Biochemist: The target is an SRPBCC family protein from Pseudoalteromonas.

Target sequence: MILALAIVLTGLAMPHHYKVVKQTHSDVNTTTLSPLVLSHWPALFNWQPTQDIYFRVLPKSQHIGSSAILMHPWGEAEMTITKLTAQTLSVSLHIDDEHIAKITLNLLSYQADNKQLSIIIEGRANTPFIGSFIALFMQQYLQQVTNSAVNHMNTLYKLRA

Starting minibinder sequence: DEYPSFEAFMKSMEENDEKYLKTYEEILNDDDLSDKEKEEALLIVTIIFLIIEIFILFAFFKELQEEQQQ

Here is the predicted structure of the unmutated complex.
Amino acid sequence: MILALAIVLTGLAMPHHYKVVKQTHSDVNTTTLSPLVLSHWPALFNWQPTQDIYFRVLPKSQHIGSSAILMHPWGEAEMTITKLTAQTLSVSLHIDDEHIAKITLNLLSYQADNKQLSIIIEGRANTPFIGSFIALFMQQYLQQVTNSAVNHMNTLYKLRA
Amino acid sequence: DEYPSFEAFMKSMEENDEKYLKTYEEILNDDDLSDKEKEEALLIVTIIFLIIEIFILFAFFKELQEEQQQ
Repeated sequence: MILALAIVLTGLAMPHHYKVVKQTHSDVNTTTLSPLVLSHWPALFNWQPTQDIYFRVLPKSQHIGSSAILMHPWGEAEMTITKLTAQTLSVSLHIDDEHIAKITLNLLSYQADNKQLSIIIEGRANTPFIGSFIALFMQQYLQQVTNSAVNHMNTLYKLRA
Repeated sequence: DEYPSFEAFMKSMEENDEKYLKTYEEILNDDDLSDKEKEEALLIVTIIFLIIEIFILFAFFKELQEEQQQ
């Protein structure tokens, strides 16, 4: 009884949101997102990462507010471009009212020889009681995955340079 | 009555990882793309990869919660 109550009270007190930030010095030559990158966006909606996961593209537009439906047997989510400038891409992922995420890519240029790349993932898991534990797991897992993806990108890019 | 398989979740993550790495190398080896175009495409593909990782995580937790409520 006391242990179960302690678990419930802990879950109610902990945050239901998470934020992952990875900022690193970038060896990439580009300081802006180009119109050509924007033209690749619709082709990527046909991406099928697994046999059970695929995009169902909604034919709307290739600008802010453009969306696609990501399908899985366990559920679906709406992916929407919420910000697109020369230096920033933001995409929201809306699964339901309880699970929302946003991922932001920033190309930062402080000086000619100090270029920065920033990836920010932020979201909420508002499921009662267990949502804070989900958010904690998302924080830890997504930080590791983001670190690995950025490190891999830097490694392969260096080998090509 | 059946709990979601953790093995199926791990397999989905592994398949997404493999697709990301394969797509990454295909872009690097695409002679029709300039170096700038390759770098931009790799950034976008990385963002899509992370979105799908988030989606698999949320789908798994959502299914797990719904199975316990039945």

Structural biologist: Every structure here, and every gain, loss or tie in binding, is computed rather than measured.

Biochemist: Would the binder changes E37→H, I44→V and F58→E tighten or loosen the grip on the target?

Structural biologist: Likely neither, by prediction, so the parent sequence stays. H37 picks up target L36, while the shorter V44 loses target V37. E58 still lies against target I95 and M138, and hydrogen-bonds to Y18 where the phenylalanine packed, which may offset losing the ring.

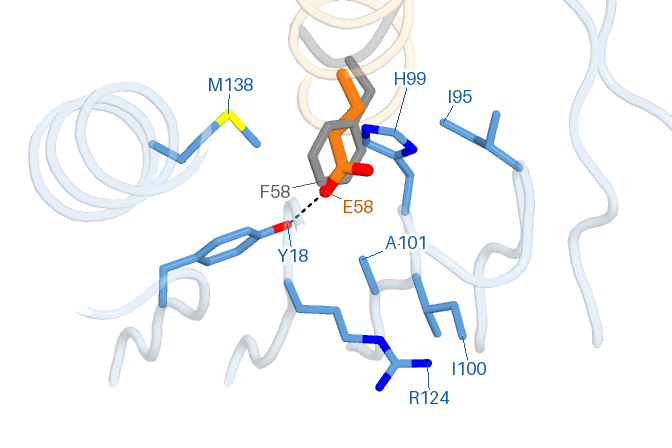
F58→E near target Y18, I95 and M138, with the old side chain gray, the new one orange and target residues blue. Only one of the repeated predictions is pictured each time, with dashes for its possible hydrogen bonds; the description keeps to bonds found in a majority of the models.

Biochemist: Are I47→M, F55→Y and F60→Y tolerated without loss of affinity?

Structural biologist: Yes, predicted affinity is about unchanged, though they aren't kept. M47 adds target L89 to its nonpolar neighbours I103 and L105. Y55 occupies much the same pocket as the phenylalanine, by target L70, H72 and I95, while Y60 only grazes target W74.

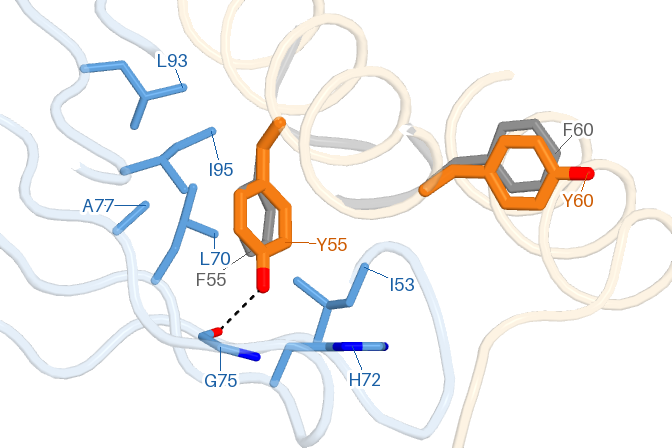
F55→Y and F60→Y, with target I53, L70, H72 and I95.

Biochemist: Is the variant with N29→Y and K36→R a better binder than the parent sequence?

Structural biologist: No, they're predicted to be on par, and the parent stands. Binder position 29 makes no lasting contact either way, and position 36 trades packing against target T30 for a light touch on T31.

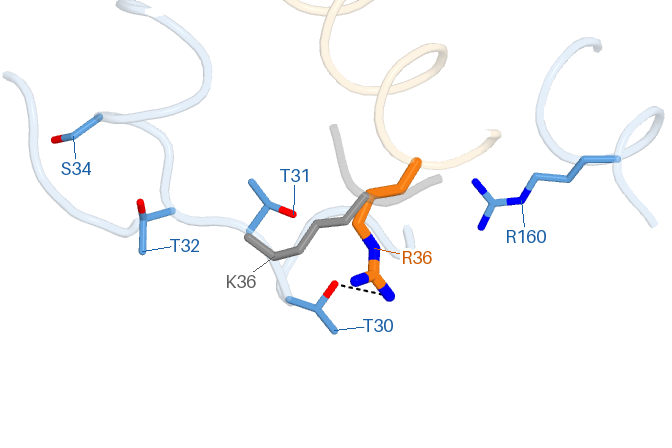
K36→R beside target T30 and T31.

Biochemist: What verdict would you give K19→M, T46→Y and F55→Q?

Structural biologist: Unfavourable; modelled binding goes down. Q55 hydrogen-bonds to the target backbone but gives up target I53 and I95. M19 reaches target I53, and the bulky Y46 presses on target I119 and A149, which threonine hardly met. Binder Y24 also loses target M153. Any of the changes could be responsible.

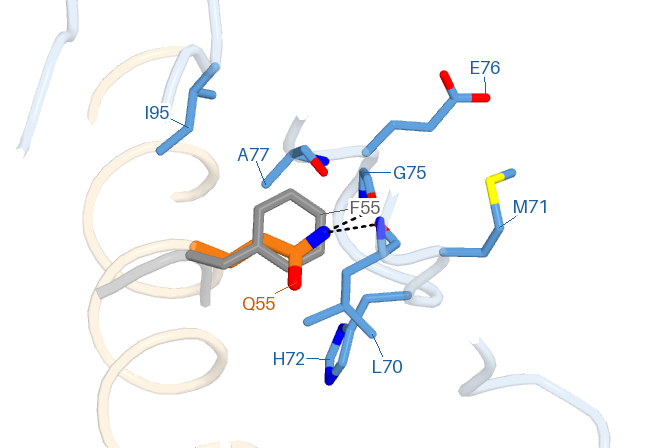
F55→Q among target L70, H72, G75 and A77.

Biochemist: Would L43→M with L50→S tighten or loosen the grip?

Structural biologist: Loosen it greatly, the prediction says. In the parent, L43 rests on target L105, L117 and M153, and L50 on target I103 and I119. The variant can't be placed reliably, so its contacts are unknown. A small polar serine plausibly suits those greasy strand residues poorly.

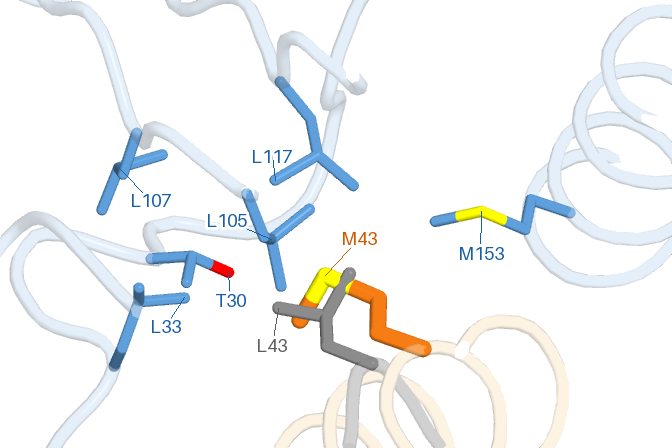
L43→M, with target L105, L117 and M153.

Biochemist: Can the binder take F9→Y and L57→V without losing affinity?

Structural biologist: No, predicted affinity is lost. Y9 slips almost off target W74. V57 holds target F137 and M138 but no longer reaches Y141 and L142, so valine may be too short to span this helix face.

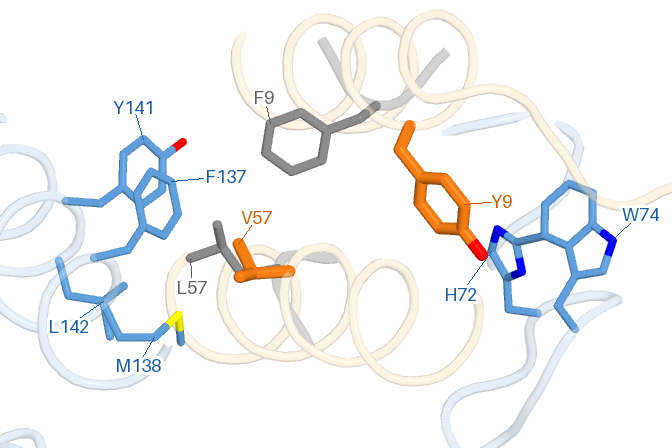
L57→V and F9→Y, with target W74, F137, M138, Y141 and L142.

Biochemist: Does the variant with K36→T, L43→S and E53→I bind better than the parent sequence?

Structural biologist: No, it's predicted to be a poorer binder. S43 retains target L105 but loses L117 and M153. Isoleucine at binder position 53 cannot make glutamate's hydrogen bond to target Y141, and T36 only brushes target T30. Lost packing and the lost bond may both contribute.

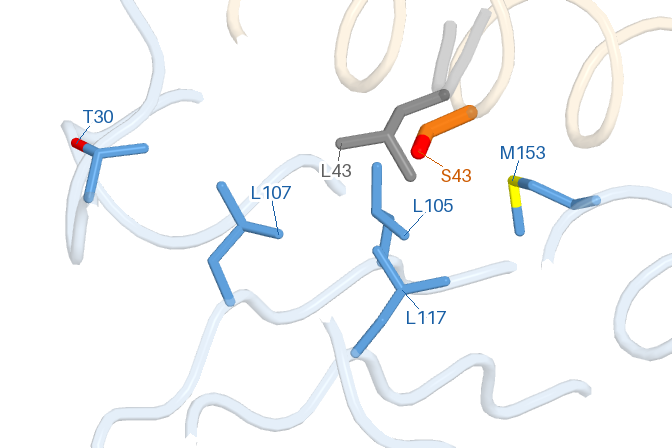
L43→S facing target L105, L117 and M153.

Biochemist: What's your verdict on M13→F, I54→F and Q65→S?

Structural biologist: Unfavourable; computed binding falls. F13 stays on target Y141, and S65 keeps the hydrogen bond to target T127 but loses I130. F54 adds target Y18, A101 and M138 to the isoleucine's contacts. The ring might crowd that pocket, but the contacts don't clearly explain the drop.

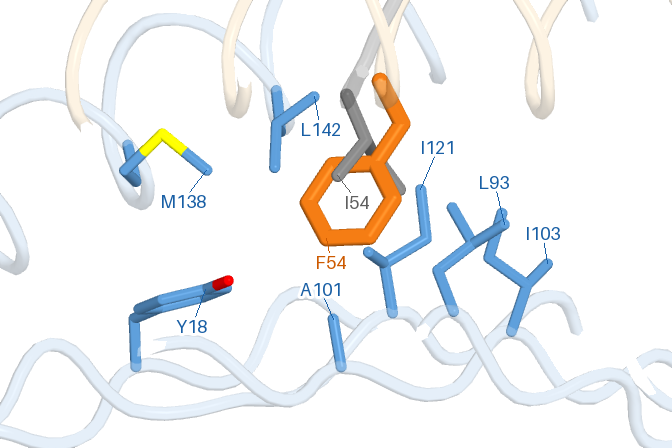
I54→F among target Y18, L93, I121 and L142.

Biochemist: Would K36→D, L50→V and Q65→F strengthen or weaken the hold?

Structural biologist: Weaken it, in the model. D36 forms a salt bridge with target R160, and F65 spreads along the target from T127 to I130, giving up a hydrogen bond. The smaller V50 leaves target I103 and I119 for I121, perhaps costing more than the new contacts repay.

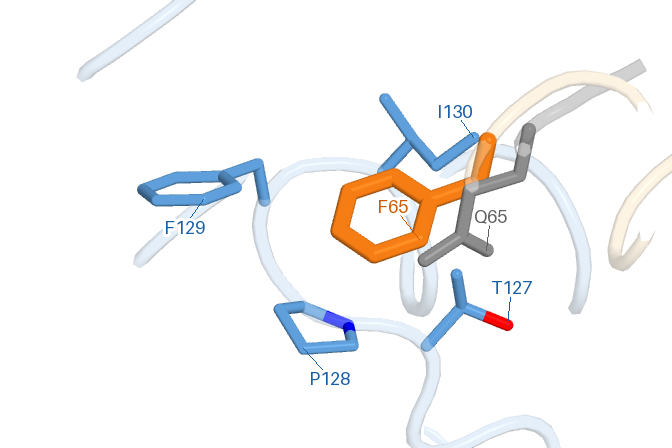
Q65→F alongside target T127, P128, F129 and I130.

Biochemist: Are V45→A, F55→N and Q65→T tolerated?

Structural biologist: Yes, with expected affinity about level; the parent remains. A45 still meets target W47, and T65 target T127. N55 sheds most of the ring's packing but hydrogen-bonds to target H72, while binder I52 gains target L70. An aromatic at binder position 55 therefore seems dispensable.

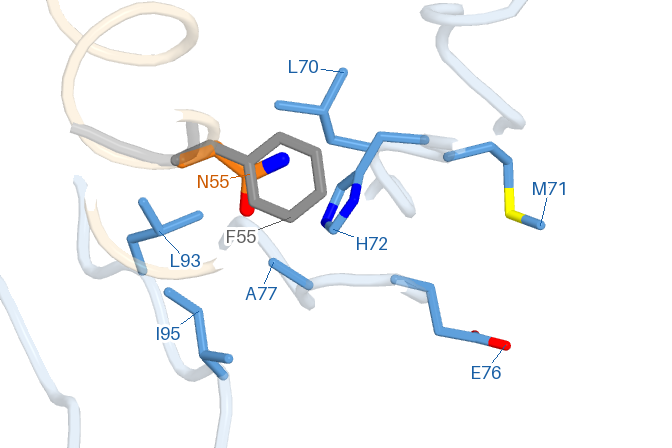
F55→N near target L70 and H72.

Biochemist: Is the variant carrying E39→H, E40→F and L43→I the better binder?

Structural biologist: No, it's far poorer by prediction. The glutamates' hydrogen bonds to target T30 and the N29 backbone disappear, although F40 finds target L36, V37 and H40. I43 keeps only target L105, and binder I44 loses target V37 and W41. This end of the second helix may be poorly seated.

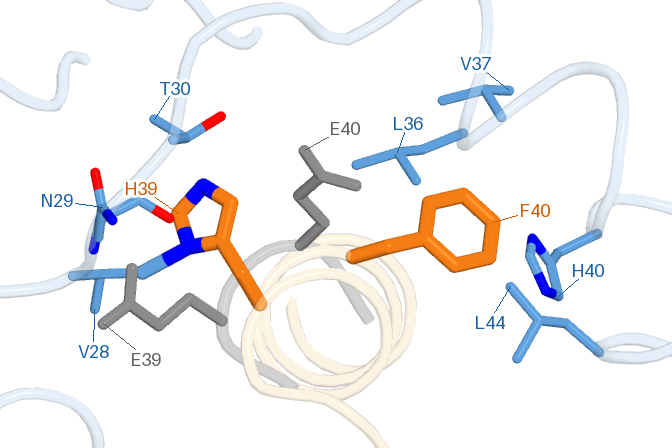
E39→H and E40→F, with target V28, N29, T30, L36 and H40.

Biochemist: How would you judge Y24→F with L43→Q?

Structural biologist: Neutral; predicted binding is flat, and neither is adopted. Without the hydroxyl, F24 loses the hydrogen bond to the target's M153 backbone, yet packs against H152, M153 and L156. Q43 holds only target L117. Apparently neither that bond nor this leucine is essential.

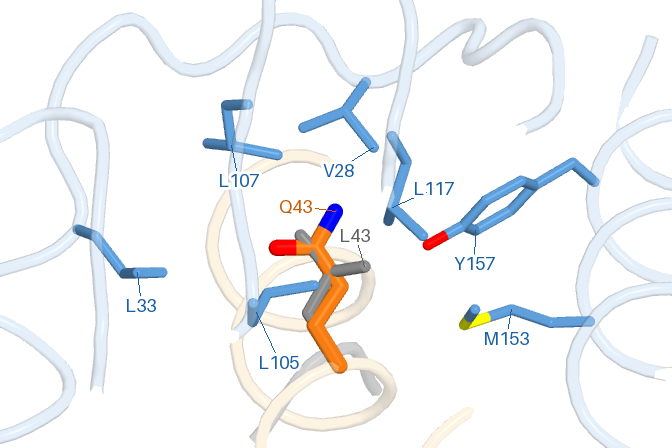
L43→Q near target L105, L117 and M153.

Biochemist: Would K19→V and F49→I tighten or loosen the grip?

Structural biologist: Loosen it, as modelled. V19 keeps the lysine's partners, target W47 and P49, but I49 scarcely reaches target V145, where the ring rested. Binder A8 and E15 also lose target W74 and T50, respectively, suggesting that the first helix shifts.

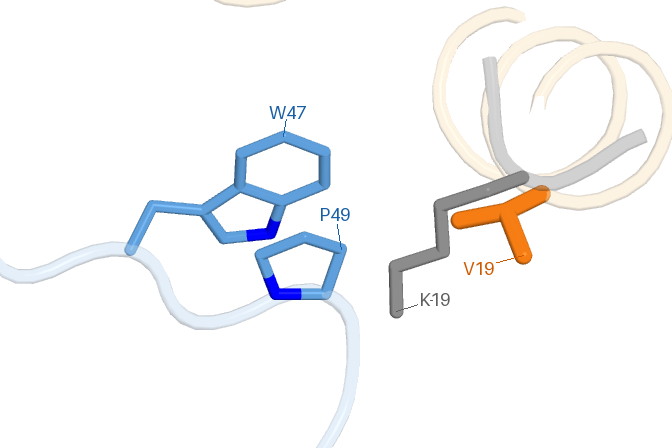
K19→V by target W47 and P49, with the old binder overlaid on the new pose.

Biochemist: Does affinity survive F9→L and E63→L?

Structural biologist: Yes, it's computed to be about the same, so the parent stays. L9 takes over the ring's contact with target W74, while L63 has no stable partner. Other binder residues still cover that tryptophan, which may cushion the loss.

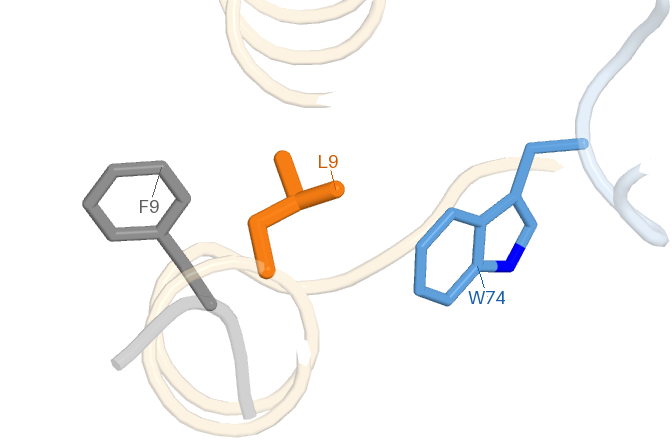
F9→L beside target W74.

Biochemist: Does the variant with D17→E and E63→K bind better than the parent sequence?

Structural biologist: Yes, it's predicted to be the better binder and becomes the parent sequence. The longer E17 just reaches target Y141, and K63 lies against target W74, as the glutamate did. A positive charge may suit that aromatic ring better, though neither change is tested alone. Binder S5 also gains target W74, and binder E15 hydrogen-bonds to the target's Q51 backbone.

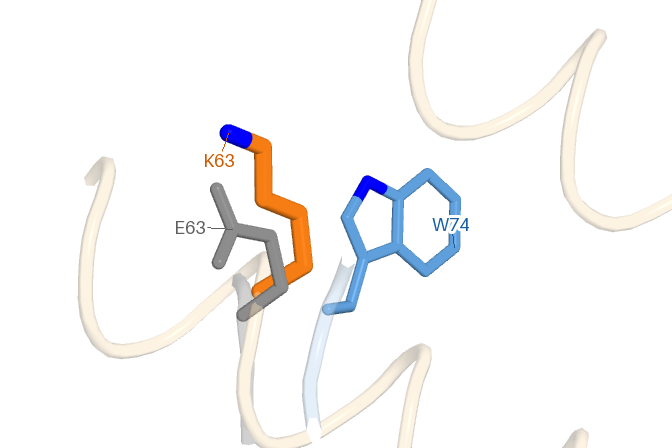
E63→K beside target W74.

Biochemist: What verdict do L50→T and L57→W get?

Structural biologist: Strongly unfavourable; predicted binding drops sharply. T50 keeps target I103 but loses I119 and T146. W57 hydrogen-bonds to target Y141 yet loses F137 and L142, and binder F49 leaves target V145. Threonine may be too small and polar for its site, and tryptophan too bulky.

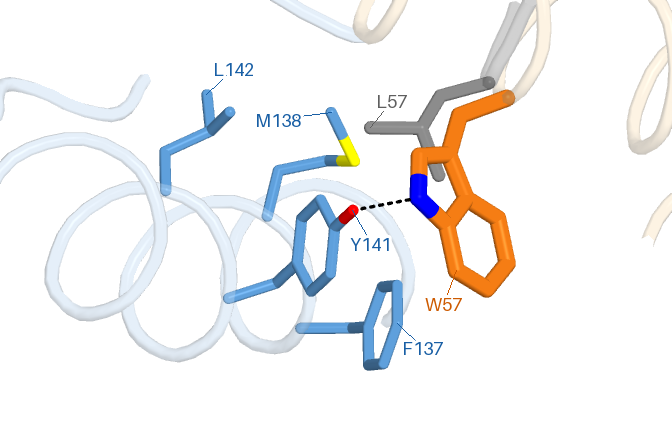
L57→W against target F137, M138, Y141 and L142.

Biochemist: Would L21→Y, E39→K and L50→I tighten or loosen the hold?

Structural biologist: They're expected to loosen it. Y21 stays on target H152, and K39 trades a hydrogen bond to the target's N29 backbone for a salt bridge with D27 and a bond to Y157. I50 leaves target I103, I119 and T146 for I121, much as valine did, suggesting that shape matters here as well as greasiness.

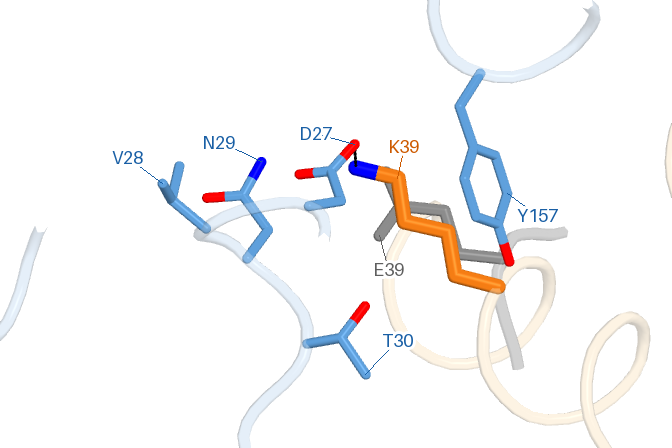
E39→K near target D27, N29 and Y157.

Biochemist: Are S5→I, E15→A and Y24→L tolerated without loss of affinity?

Structural biologist: Yes, and predicted affinity even improves, so all are kept. I5 offers target W74 a nonpolar surface in place of serine. A15 sits on target P49 rather than T50 and Q51, and L24 retains only target L156. Meanwhile binder N16 hydrogen-bonds to target W47, and binder Y20 settles against it. The smaller side chains may let the first helix reseat, but no single change can take the credit.

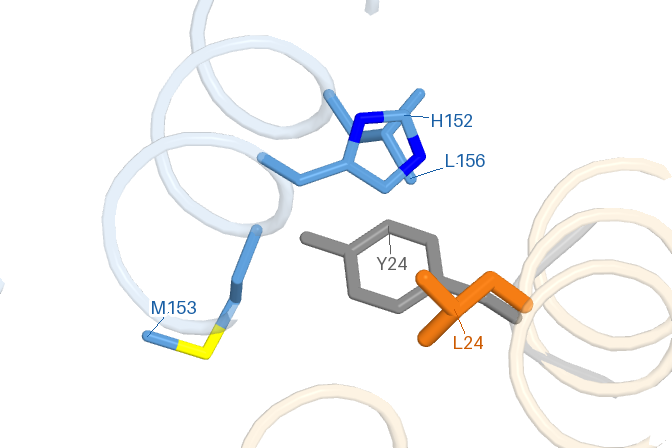
Y24→L, with target H152, M153 and L156.

Biochemist: Which design comes out best overall?

Structural biologist: The one carrying S5→I, E15→A, D17→E, Y24→L and E63→K. It's predicted to bind far better than the start, with a confidently modelled interface.

Final sequence: DEYPIFEAFMKSMEANEEKYLKTLEEILNDDDLSDKEKEEALLIVTIIFLIIEIFILFAFFKKLQEEQQQ

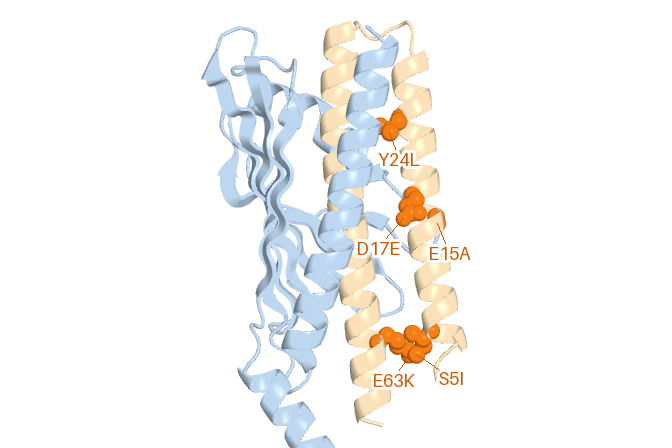
The whole final complex, with the target pale blue, the binder pale orange and side chains that differ from the start as orange spheres.

Biochemist: So what does this target want from a binder?

Structural biologist: The predictions favour a long nonpolar face on the binder's second helix. Binder I47, L50, I51 and I54 meet the target's strands, while binder F49, L57 and F61 cover the target helix running through I134 to V145. Leucine at 50 has the strongest case: every variant replacing it fares worse, especially with serine or threonine. Leucine also looks preferable at 57, as do isoleucine at 54 and phenylalanine at 49. Since changes always come in groups, these are inferences.

Around that core, the favoured design surrounds target W74 with nonpolar I5, F9 and F60 plus K63, and meets target W47 with N16, K19 and Y20. It has a small alanine at 15 and leucine at 24, while binder E39 and K62 form salt bridges with target R160 and D96, respectively.

Binder positions 43, 55 and 58 can accept certain polar residues, without predicted gain. The predictions argue against polar or beta-branched residues at 50, resizing 57, enlarging 54, and replacing K19 or E39, even when the substitute makes new contacts.